The binder covers a patch of the sulfurtransferase subunit TusD made of a largely hydrophobic helix face, a neighbouring strand and a more polar rim. It is a nanobody, and it meets this surface with its framework as well as its three CDR loops. All structures and outcomes here are computed predictions, not laboratory measurements.

Target sequence: MNYLINVTAPPSSQTSLSALRFCQALLKKGHNISRVFFYGDGVYNANSLLSPPTDENNMEQLWRDFGGNEQVELVVCIAAAVRRGLLNEEEAKRYNKPASNIQAPFIVSGLGQMIEGAVLADRSLTFS

Starting nanobody: QVQLVESGGGLVQAGGSLRLSCAASGRLSDLDLVGWFRQAPGKEREFVAVVSWKGDDTDYAHSVKGRFTISRDNAKNTVYLQMNSLKPEDTAVYYCAVLKPGWFTRYKLYWGQGTQVTVSS

A model of the two together, with the target as the first chain:
């Protein structure tokens, strides 16, 4: 089955890790994930500046490795990200900001990709 | 369950305007998405516009950006699509959609019956 996964849980929530483990299990069982969409507070999972204590997971690192290793698109909602101070290089330039904190392989797109993806997917799940 | 009723479609000349309404039954939550899709004859349904029910996030298809505006009225449980500068290629059946996230459950996707928009040249 083809899945769209939405993450609205922030990196500080155990739900973000649960979402990642669920995605890994889906792929291990032979399902497909077209993309993981980060919306609401979930956009913080894409923050390249996350620096948790060494005994805690760095969720940006875990999601980034997952997307690269499994070749799953990691999409960050641009409006939710910008509102929360999360910018890639293009958006940092657009808003005349001195730095960016979203990096590859995370890409930015709008809510249209989320709802369109839900229409096209066999299953859509949200982790909050 | 959510039921959706679209209204406001009709025949309009190119360059004209229409305002579509989508009245939702049932409760909508902040993370619900409400949007518009359209389907022209012989084509696949395509995304037009979406708004979060909280109301602070919107998105538009490239072909309608700058011409269409989505908005919502929480008190009336209704979403609007203001369509300006209409073109013949905007002719389609317009469908309202609600995407409801669940608590560790699958999304629920609800559709209206559609409203016809016809733009004459």
């Amino acid at each position: 089955m083809n899945y769209l996964i939405n993450v609205t849980a922030p990196p500080s929530s155990q739900t973000s890790l649960s979402a990642l483990r669920f995605c890994q299990a889906l792929l291990k069982k032979g399902h497909n994930i077209s993309r993981v969409f980060f919306y609401g507070d979930g956009v913080y999972n894409a923050n390249s500046l996350l620096s948790p204590p060494t005994d805690e997971n760095n969720m940006e690192q875990l999601w980034r490795d997952f997307g690269g290793n499994e070749q799953v698109e990691l999409v960050v909602c641009i409006a939710a990200a910008v509102r929360r101070g999360l910018l890639n290089e293009e958006e940092a330039k657009r808003y005349n900001k001195p730095a960016s904190n979203i990096q590859a392989p995370f890409i930015v797109s709008g809510l249209g990709q989320m709802i369109e993806g839900a229409v096209l997917a066999d299953r859509s799940l949200t982790f909050s | 369950q959510v039921q959706l009723v679209e209204s406001g479609g009709g025949l309009v000349q190119a360059g004209g305007s229409l305002r579509l309404s989508c009245a939702a039954s049932g409760r909508l939550s902040d993370l619900d998405l409400v949007g518009w899709f359209r389907q022209a004859p012989g084509k696949e349904r395509e995304f037009v516009a979406v708004v979060s029910w909280k109301g602070d996030d919107t998105d538009y298809a490239h072909s309608v950006k700058g011409r269409f505006t989505i908005s919502r009225d929480n008190a009336k449980n209704t979403v609007y699509l203001q369509m300006n500068s209409l073109k013949p290629e905007d002719t389609a059946v317009y469908y309202c959609a609600v995407l409801k996230p669940g608590w560790f459950t699958r999304y629920k996707l609800y559709w209206g019956q559609g409203t016809q928009v016809t733009v004459s040249s």

Numbering runs sequentially along each chain, not by an antibody scheme. The target's helix presents Leu111, Ile115 and Val119, its strand runs from Ser124 to Phe127, and the rim includes Tyr39 and Arg83. Each variant makes one swap in the reference, meaning the best nanobody so far.

Ser52 in CDR2 only grazes the target's Tyr39 and Leu111. What does Ser52Thr do?

Result: The modelled interaction is essentially unchanged, and the reference keeps serine. Thr52 merely brushes Leu111, so the extra methyl group seems to find little to do.

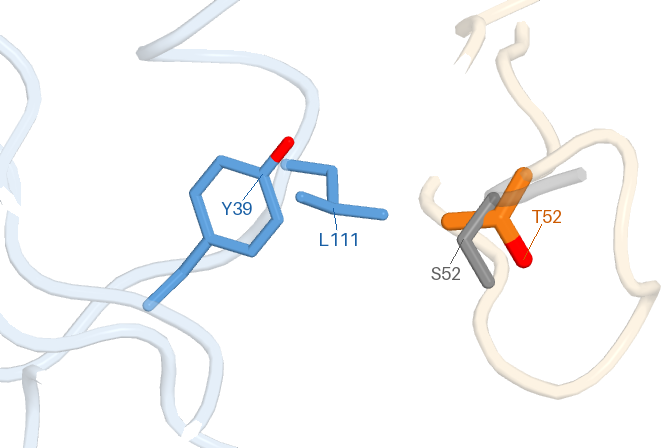
Ser52Thr, with the old side chain in gray, the new one in orange and the target's Tyr39 and Leu111 in blue. Each close-up shows one of several predicted models, with close polar atoms joined by dashes; the text counts only contacts that most of the models share.

Asp57 in CDR2 lies against the target's Tyr39, Ala79 and Leu111 and forms a salt bridge with its Arg83. How does Asp57Trp fare?

Result: The swap is expected to hurt badly and is dropped. The variant cannot be placed reliably on the target. Tryptophan removes the charge and may be too bulky for this part of the rim.

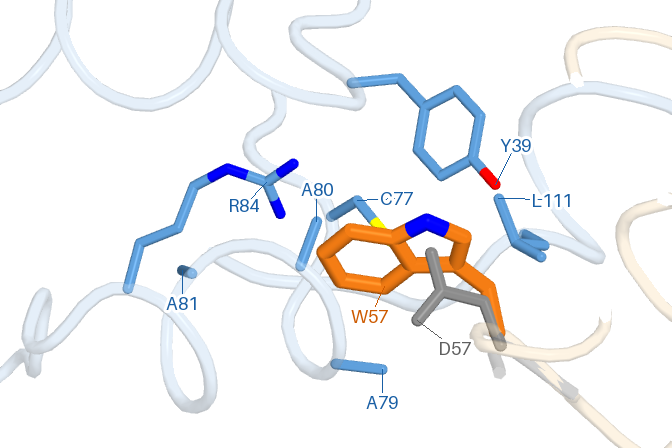
Asp57Trp laid onto the reference's pose, near target residues including Tyr39, Ala79 and Leu111.

Pro101 in CDR3 rests on Thr126 of the target's strand. What follows from Pro101Arg?

Result: The modelled interaction gets stronger, and this variant becomes the reference. Arg101 keeps the Thr126 contact and adds a hydrogen bond to the target's terminal Ser128. The binder's Thr105 also gains a backbone hydrogen bond with Thr126, while its Leu33 loses touch with Tyr39. The longer, polar side chain probably helps fasten CDR3 along the strand.

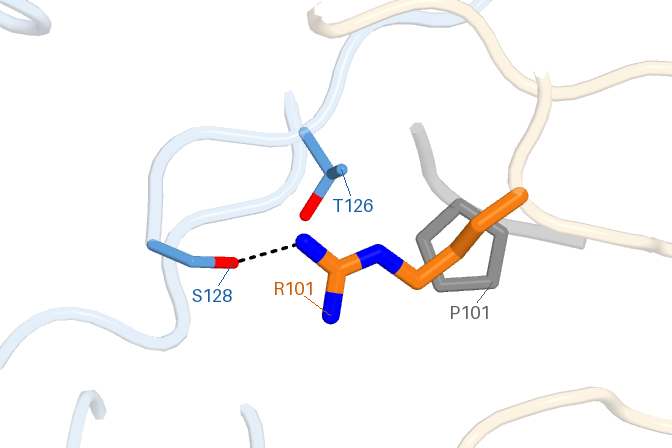
Pro101Arg beside the target's Thr126 and Ser128.

Leu33 in CDR1 nestles among the target's Leu111, Met114 and Ile115. What is the effect of Leu33Arg?

Result: The modelled interaction gets much weaker, so leucine stays. No trustworthy arrangement of the complex emerges. A likely cause is the cost of burying a charge among hydrophobic side chains that cannot replace the water around it.

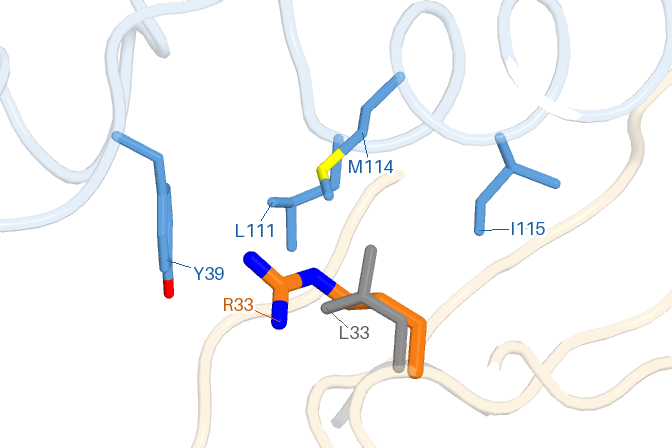
Leu33Arg with the target's Tyr39, Leu111, Met114 and Ile115.

Asp59 in CDR2 touches the target's Gly110, Leu111 and Gly112, and hydrogen-bonds to the backbone of the latter two. What happens with Asp59Thr?

Result: This is expected to hurt a great deal, and the reference stands. The binder's position becomes uncertain. Backbone NH groups at the start of a helix lack their usual partners and suit a carboxylate, so neutral, branched threonine probably caps the target's helix poorly.

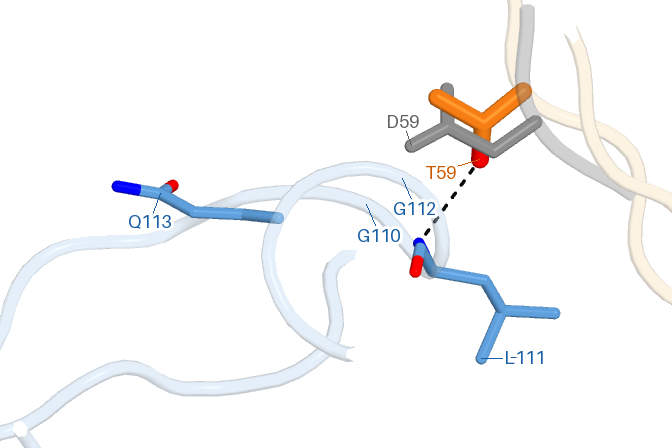
Asp59Thr next to the target's Gly110 through Gln113.

Gly35 in CDR1 makes only glancing contact with the target's Ile115. How does Gly35Asn compare?

Result: Much weaker in the model, the variant is set aside. It has no dependable pose from which to read contacts. Glycine may leave room for Ile115, whereas asparagine would push a polar amide into a tight, hydrophobic space.

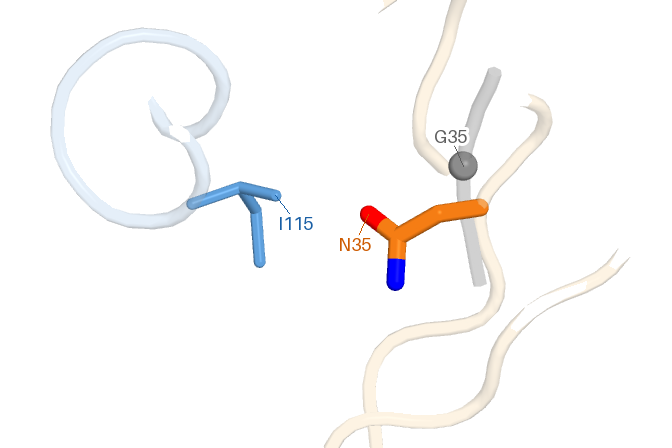
Gly35Asn and the target's Ile115.

Val50 in CDR2 presses against Leu111 and Ile115 on the target's helix. What comes of Val50Ala?

Result: The modelled interaction gets weaker, and valine is retained. Ala50 scarcely reaches either residue. The binder's Tyr107 gains a hydrogen bond to Thr126 but stops packing against Asn6, and its Phe47 and Asp59 lose packing against Ile115 and Gly112, respectively. Removing two methyl groups appears to loosen the fit around the helix.

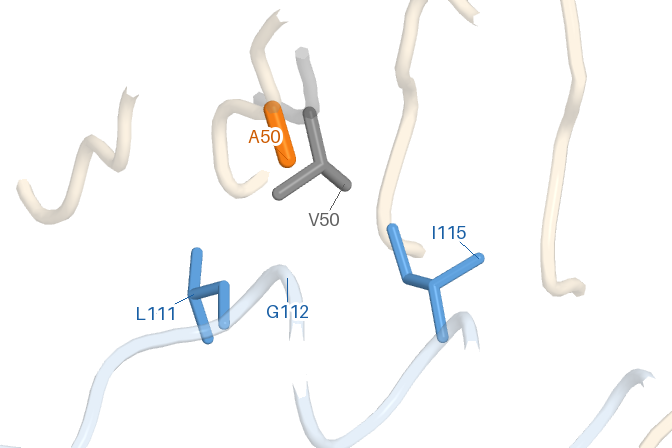
Val50Ala facing the target's Leu111, Gly112 and Ile115.

The binder's Asp59 still sits against the target's Gly110 to Gly112, hydrogen-bonded to the backbone there. What about Asp59Gly?

Result: The swap is expected to hurt severely and is discarded. As with threonine, no convincing complex is predicted. Glycine cannot crowd anything, so the two results together suggest that what matters is the missing carboxylate.

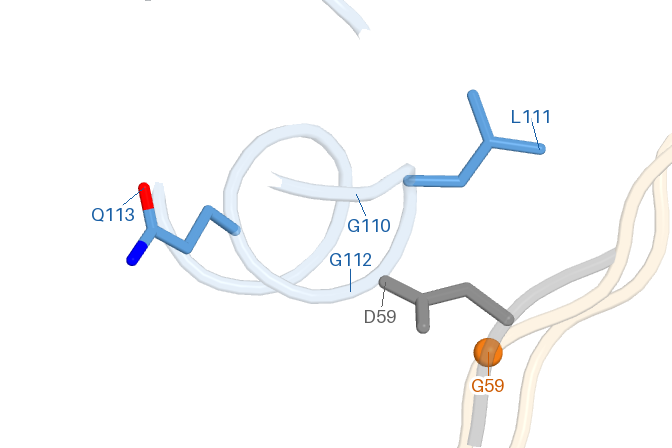
Asp59Gly with the target's Gly110, Leu111, Gly112 and Gln113.

Thr105 in CDR3 touches the target's Thr126, and their backbones share a hydrogen bond. How does Thr105Arg turn out?

Result: It is expected to help, and Arg105 joins Arg101 in the reference. The backbone bond persists while the packing shifts to the target's Phe127. Arginine's long chain and flat, positive tip suit an aromatic neighbour, which may account for the gain.

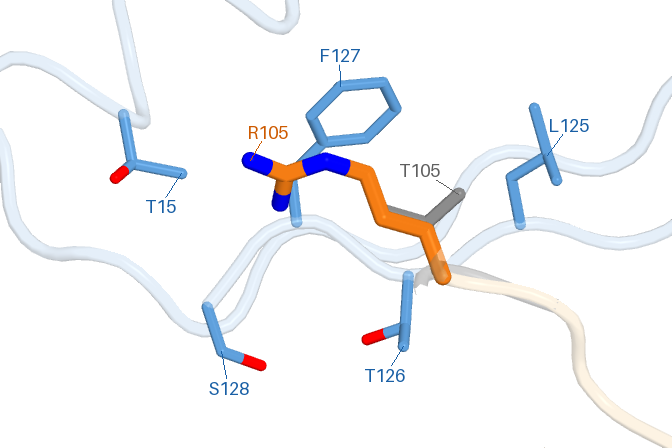
Thr105Arg near the target's Thr15 and Leu125 through Ser128.

The binder's Arg105 now leans on the target's Phe127 and pairs with the backbone of Thr126. What does Arg105Gly change?

Result: The modelled interaction gets weaker, so arginine remains. Gly105 keeps the backbone bond but loses Phe127. Gains elsewhere, including a salt bridge from the binder's Asp57 to Arg83 that comes and goes between models, do not make up the difference. Lost packing and a floppier loop are plausible causes.

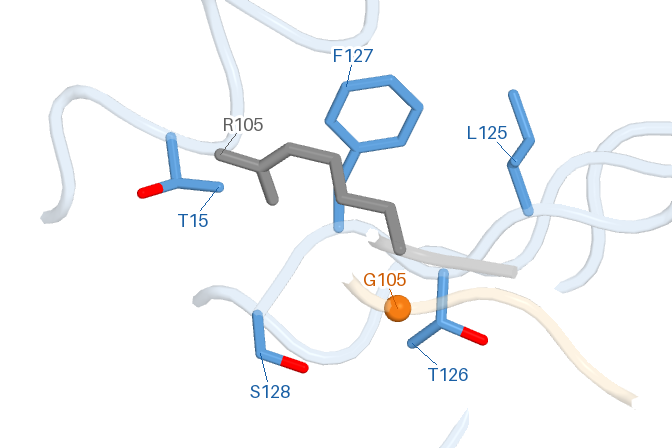
Arg105Gly alongside target residues including Thr126 and Phe127.

In the current reference, the binder's Asp57 contacts the target's Ala79 and Leu111. Where does Asp57Leu lead?

Result: The modelled interaction gets far weaker, and aspartate is kept. Leu57 lies against the target's Tyr39 and Ala79 and leaves Leu111, a modest change that does not explain so large a drop. Taken with tryptophan, it suggests that this site near the target's Arg83 prefers a small acidic residue to a larger hydrophobic one.

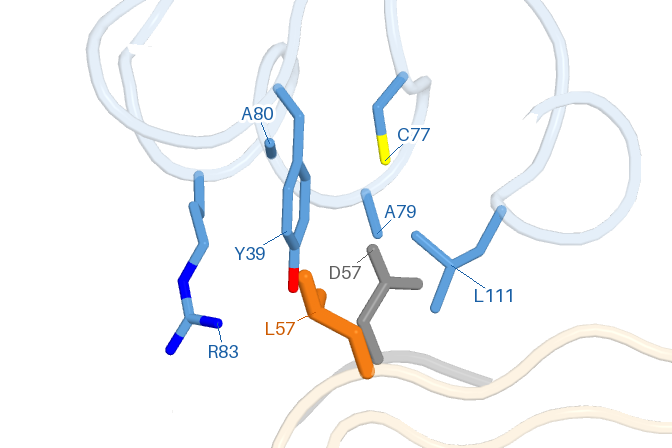
Asp57Leu among target residues including Tyr39, Ala79, Arg83 and Leu111.

With the binder's Arg105 still against the target's Phe127 and bonded to the Thr126 backbone, what does the charge reversal Arg105Glu do?

Result: It is expected to hurt and is not adopted. Glu105 holds the backbone bond but rests on Thr126 instead of Phe127, as threonine did. All four residues seen here make that bond, so arginine's advantage probably lies in its side chain, the only one to settle against Phe127.

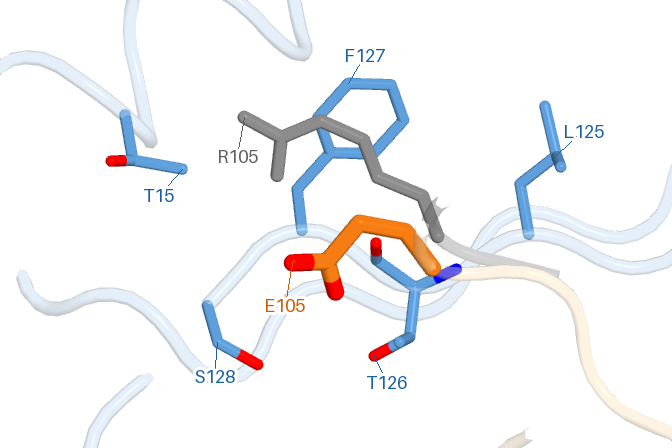
Arg105Glu with the target's Thr15 and Leu125 through Ser128.

Leu109 in CDR3 meets Val119 on the target's helix. How does Leu109Met perform?

Result: The predicted interaction stays about level, and the reference keeps leucine. Met109 touches the target's Ala118 as well as Val119. Either hydrophobic side chain seems adequate, and an added contact need not bring a benefit.

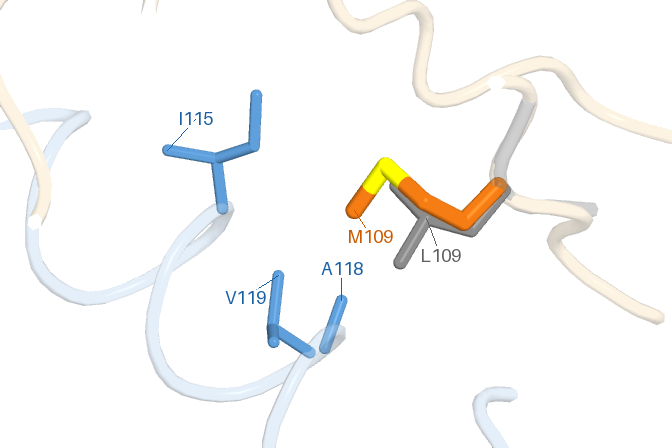
Leu109Met beside the target's Ile115, Ala118 and Val119.

Phe104 in CDR3 just skims the target's Leu125. What is the outcome of Phe104Asn?

Result: Little difference is expected, and the reference is unchanged. Asn104 makes no consistent contact with the target. The aromatic ring apparently contributes little to the interface, despite its size.

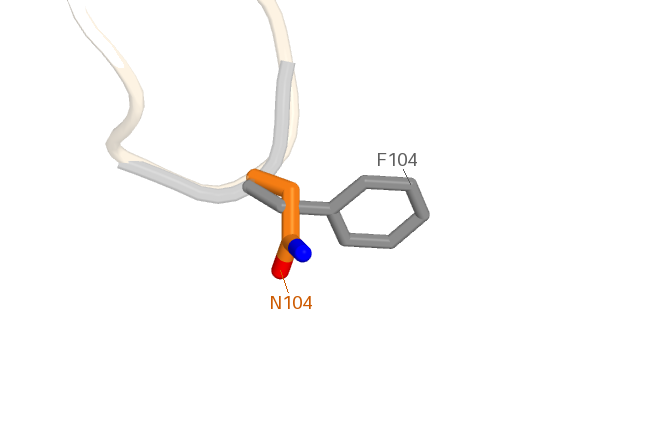
Phe104Asn, with no target residue close enough to be drawn.

Tyr107 in CDR3 contacts the target's Asn6, Met114, Ser124 and Thr126, with a hydrogen bond to Asn6 and a backbone pairing with Ser124. What does Tyr107Leu bring?

Result: The modelled interaction gets much stronger, making this variant the reference. Leu107 keeps the backbone pairing and lies along the target's Ser124, Leu125 and Thr126, giving up Asn6 and Met114. A smaller side chain may let CDR3 sit more snugly on the strand. The binder's Arg106 also stops touching the like-charged Arg123 of the target, but that happens in the weaker Arg105Gly and Arg105Glu variants too. The contacts alone do not explain the size of the gain.

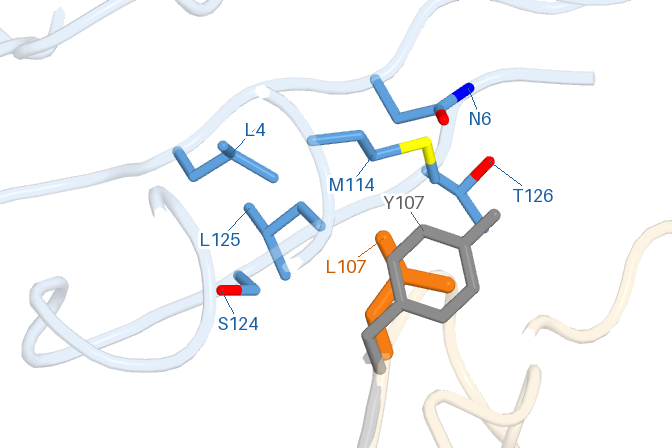
Tyr107Leu with the target's Leu4, Asn6, Met114 and Ser124 through Thr126.

The best design overall carries Pro101Arg, Thr105Arg and Tyr107Leu, all in CDR3. Its interface is predicted with confidence, and its modelled interaction is much stronger than that of the starting nanobody.

Final nanobody: QVQLVESGGGLVQAGGSLRLSCAASGRLSDLDLVGWFRQAPGKEREFVAVVSWKGDDTDYAHSVKGRFTISRDNAKNTVYLQMNSLKPEDTAVYYCAVLKRGWFRRLKLYWGQGTQVTVSS

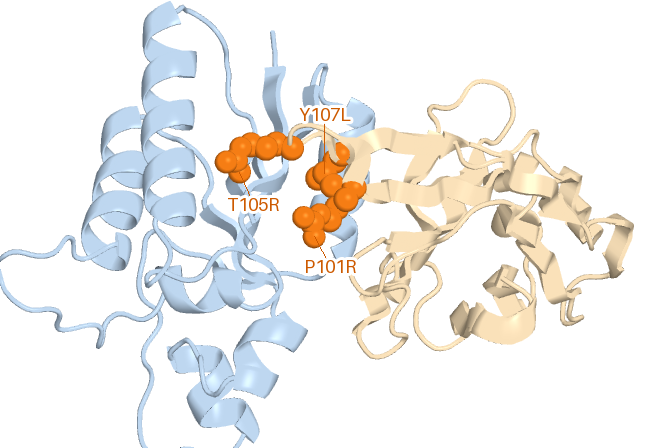
The whole final complex, with the target in pale blue, the binder in pale orange and the side chains from Pro101Arg, Thr105Arg and Tyr107Leu as orange spheres.

On the target's helix, the predictions favor a close hydrophobic cover. The binder's Leu33 and Val50 supply it, alongside Phe37, Phe47, Leu99 and Trp111, which no variant alters. Glycine is preferred to asparagine at position 35, and leucine or methionine serves at 109. Two small acidic residues are also favored: Asp59 at the start of the target's helix and Asp57 at the rim.

Along the target's strand, the predictions favor backbone hydrogen bonds from binder positions 105 and 107, with leucine at 107 and arginines at 101 and 105 reaching the target's Ser128 and Phe127. Binder positions 52 and 104 appear indifferent to the swaps tried. The changes to avoid are a buried charge at 33, polar bulk at 35, a smaller side chain at 50, large hydrophobic residues at 57, loss of the carboxylate at 59, and glycine or glutamate at 105.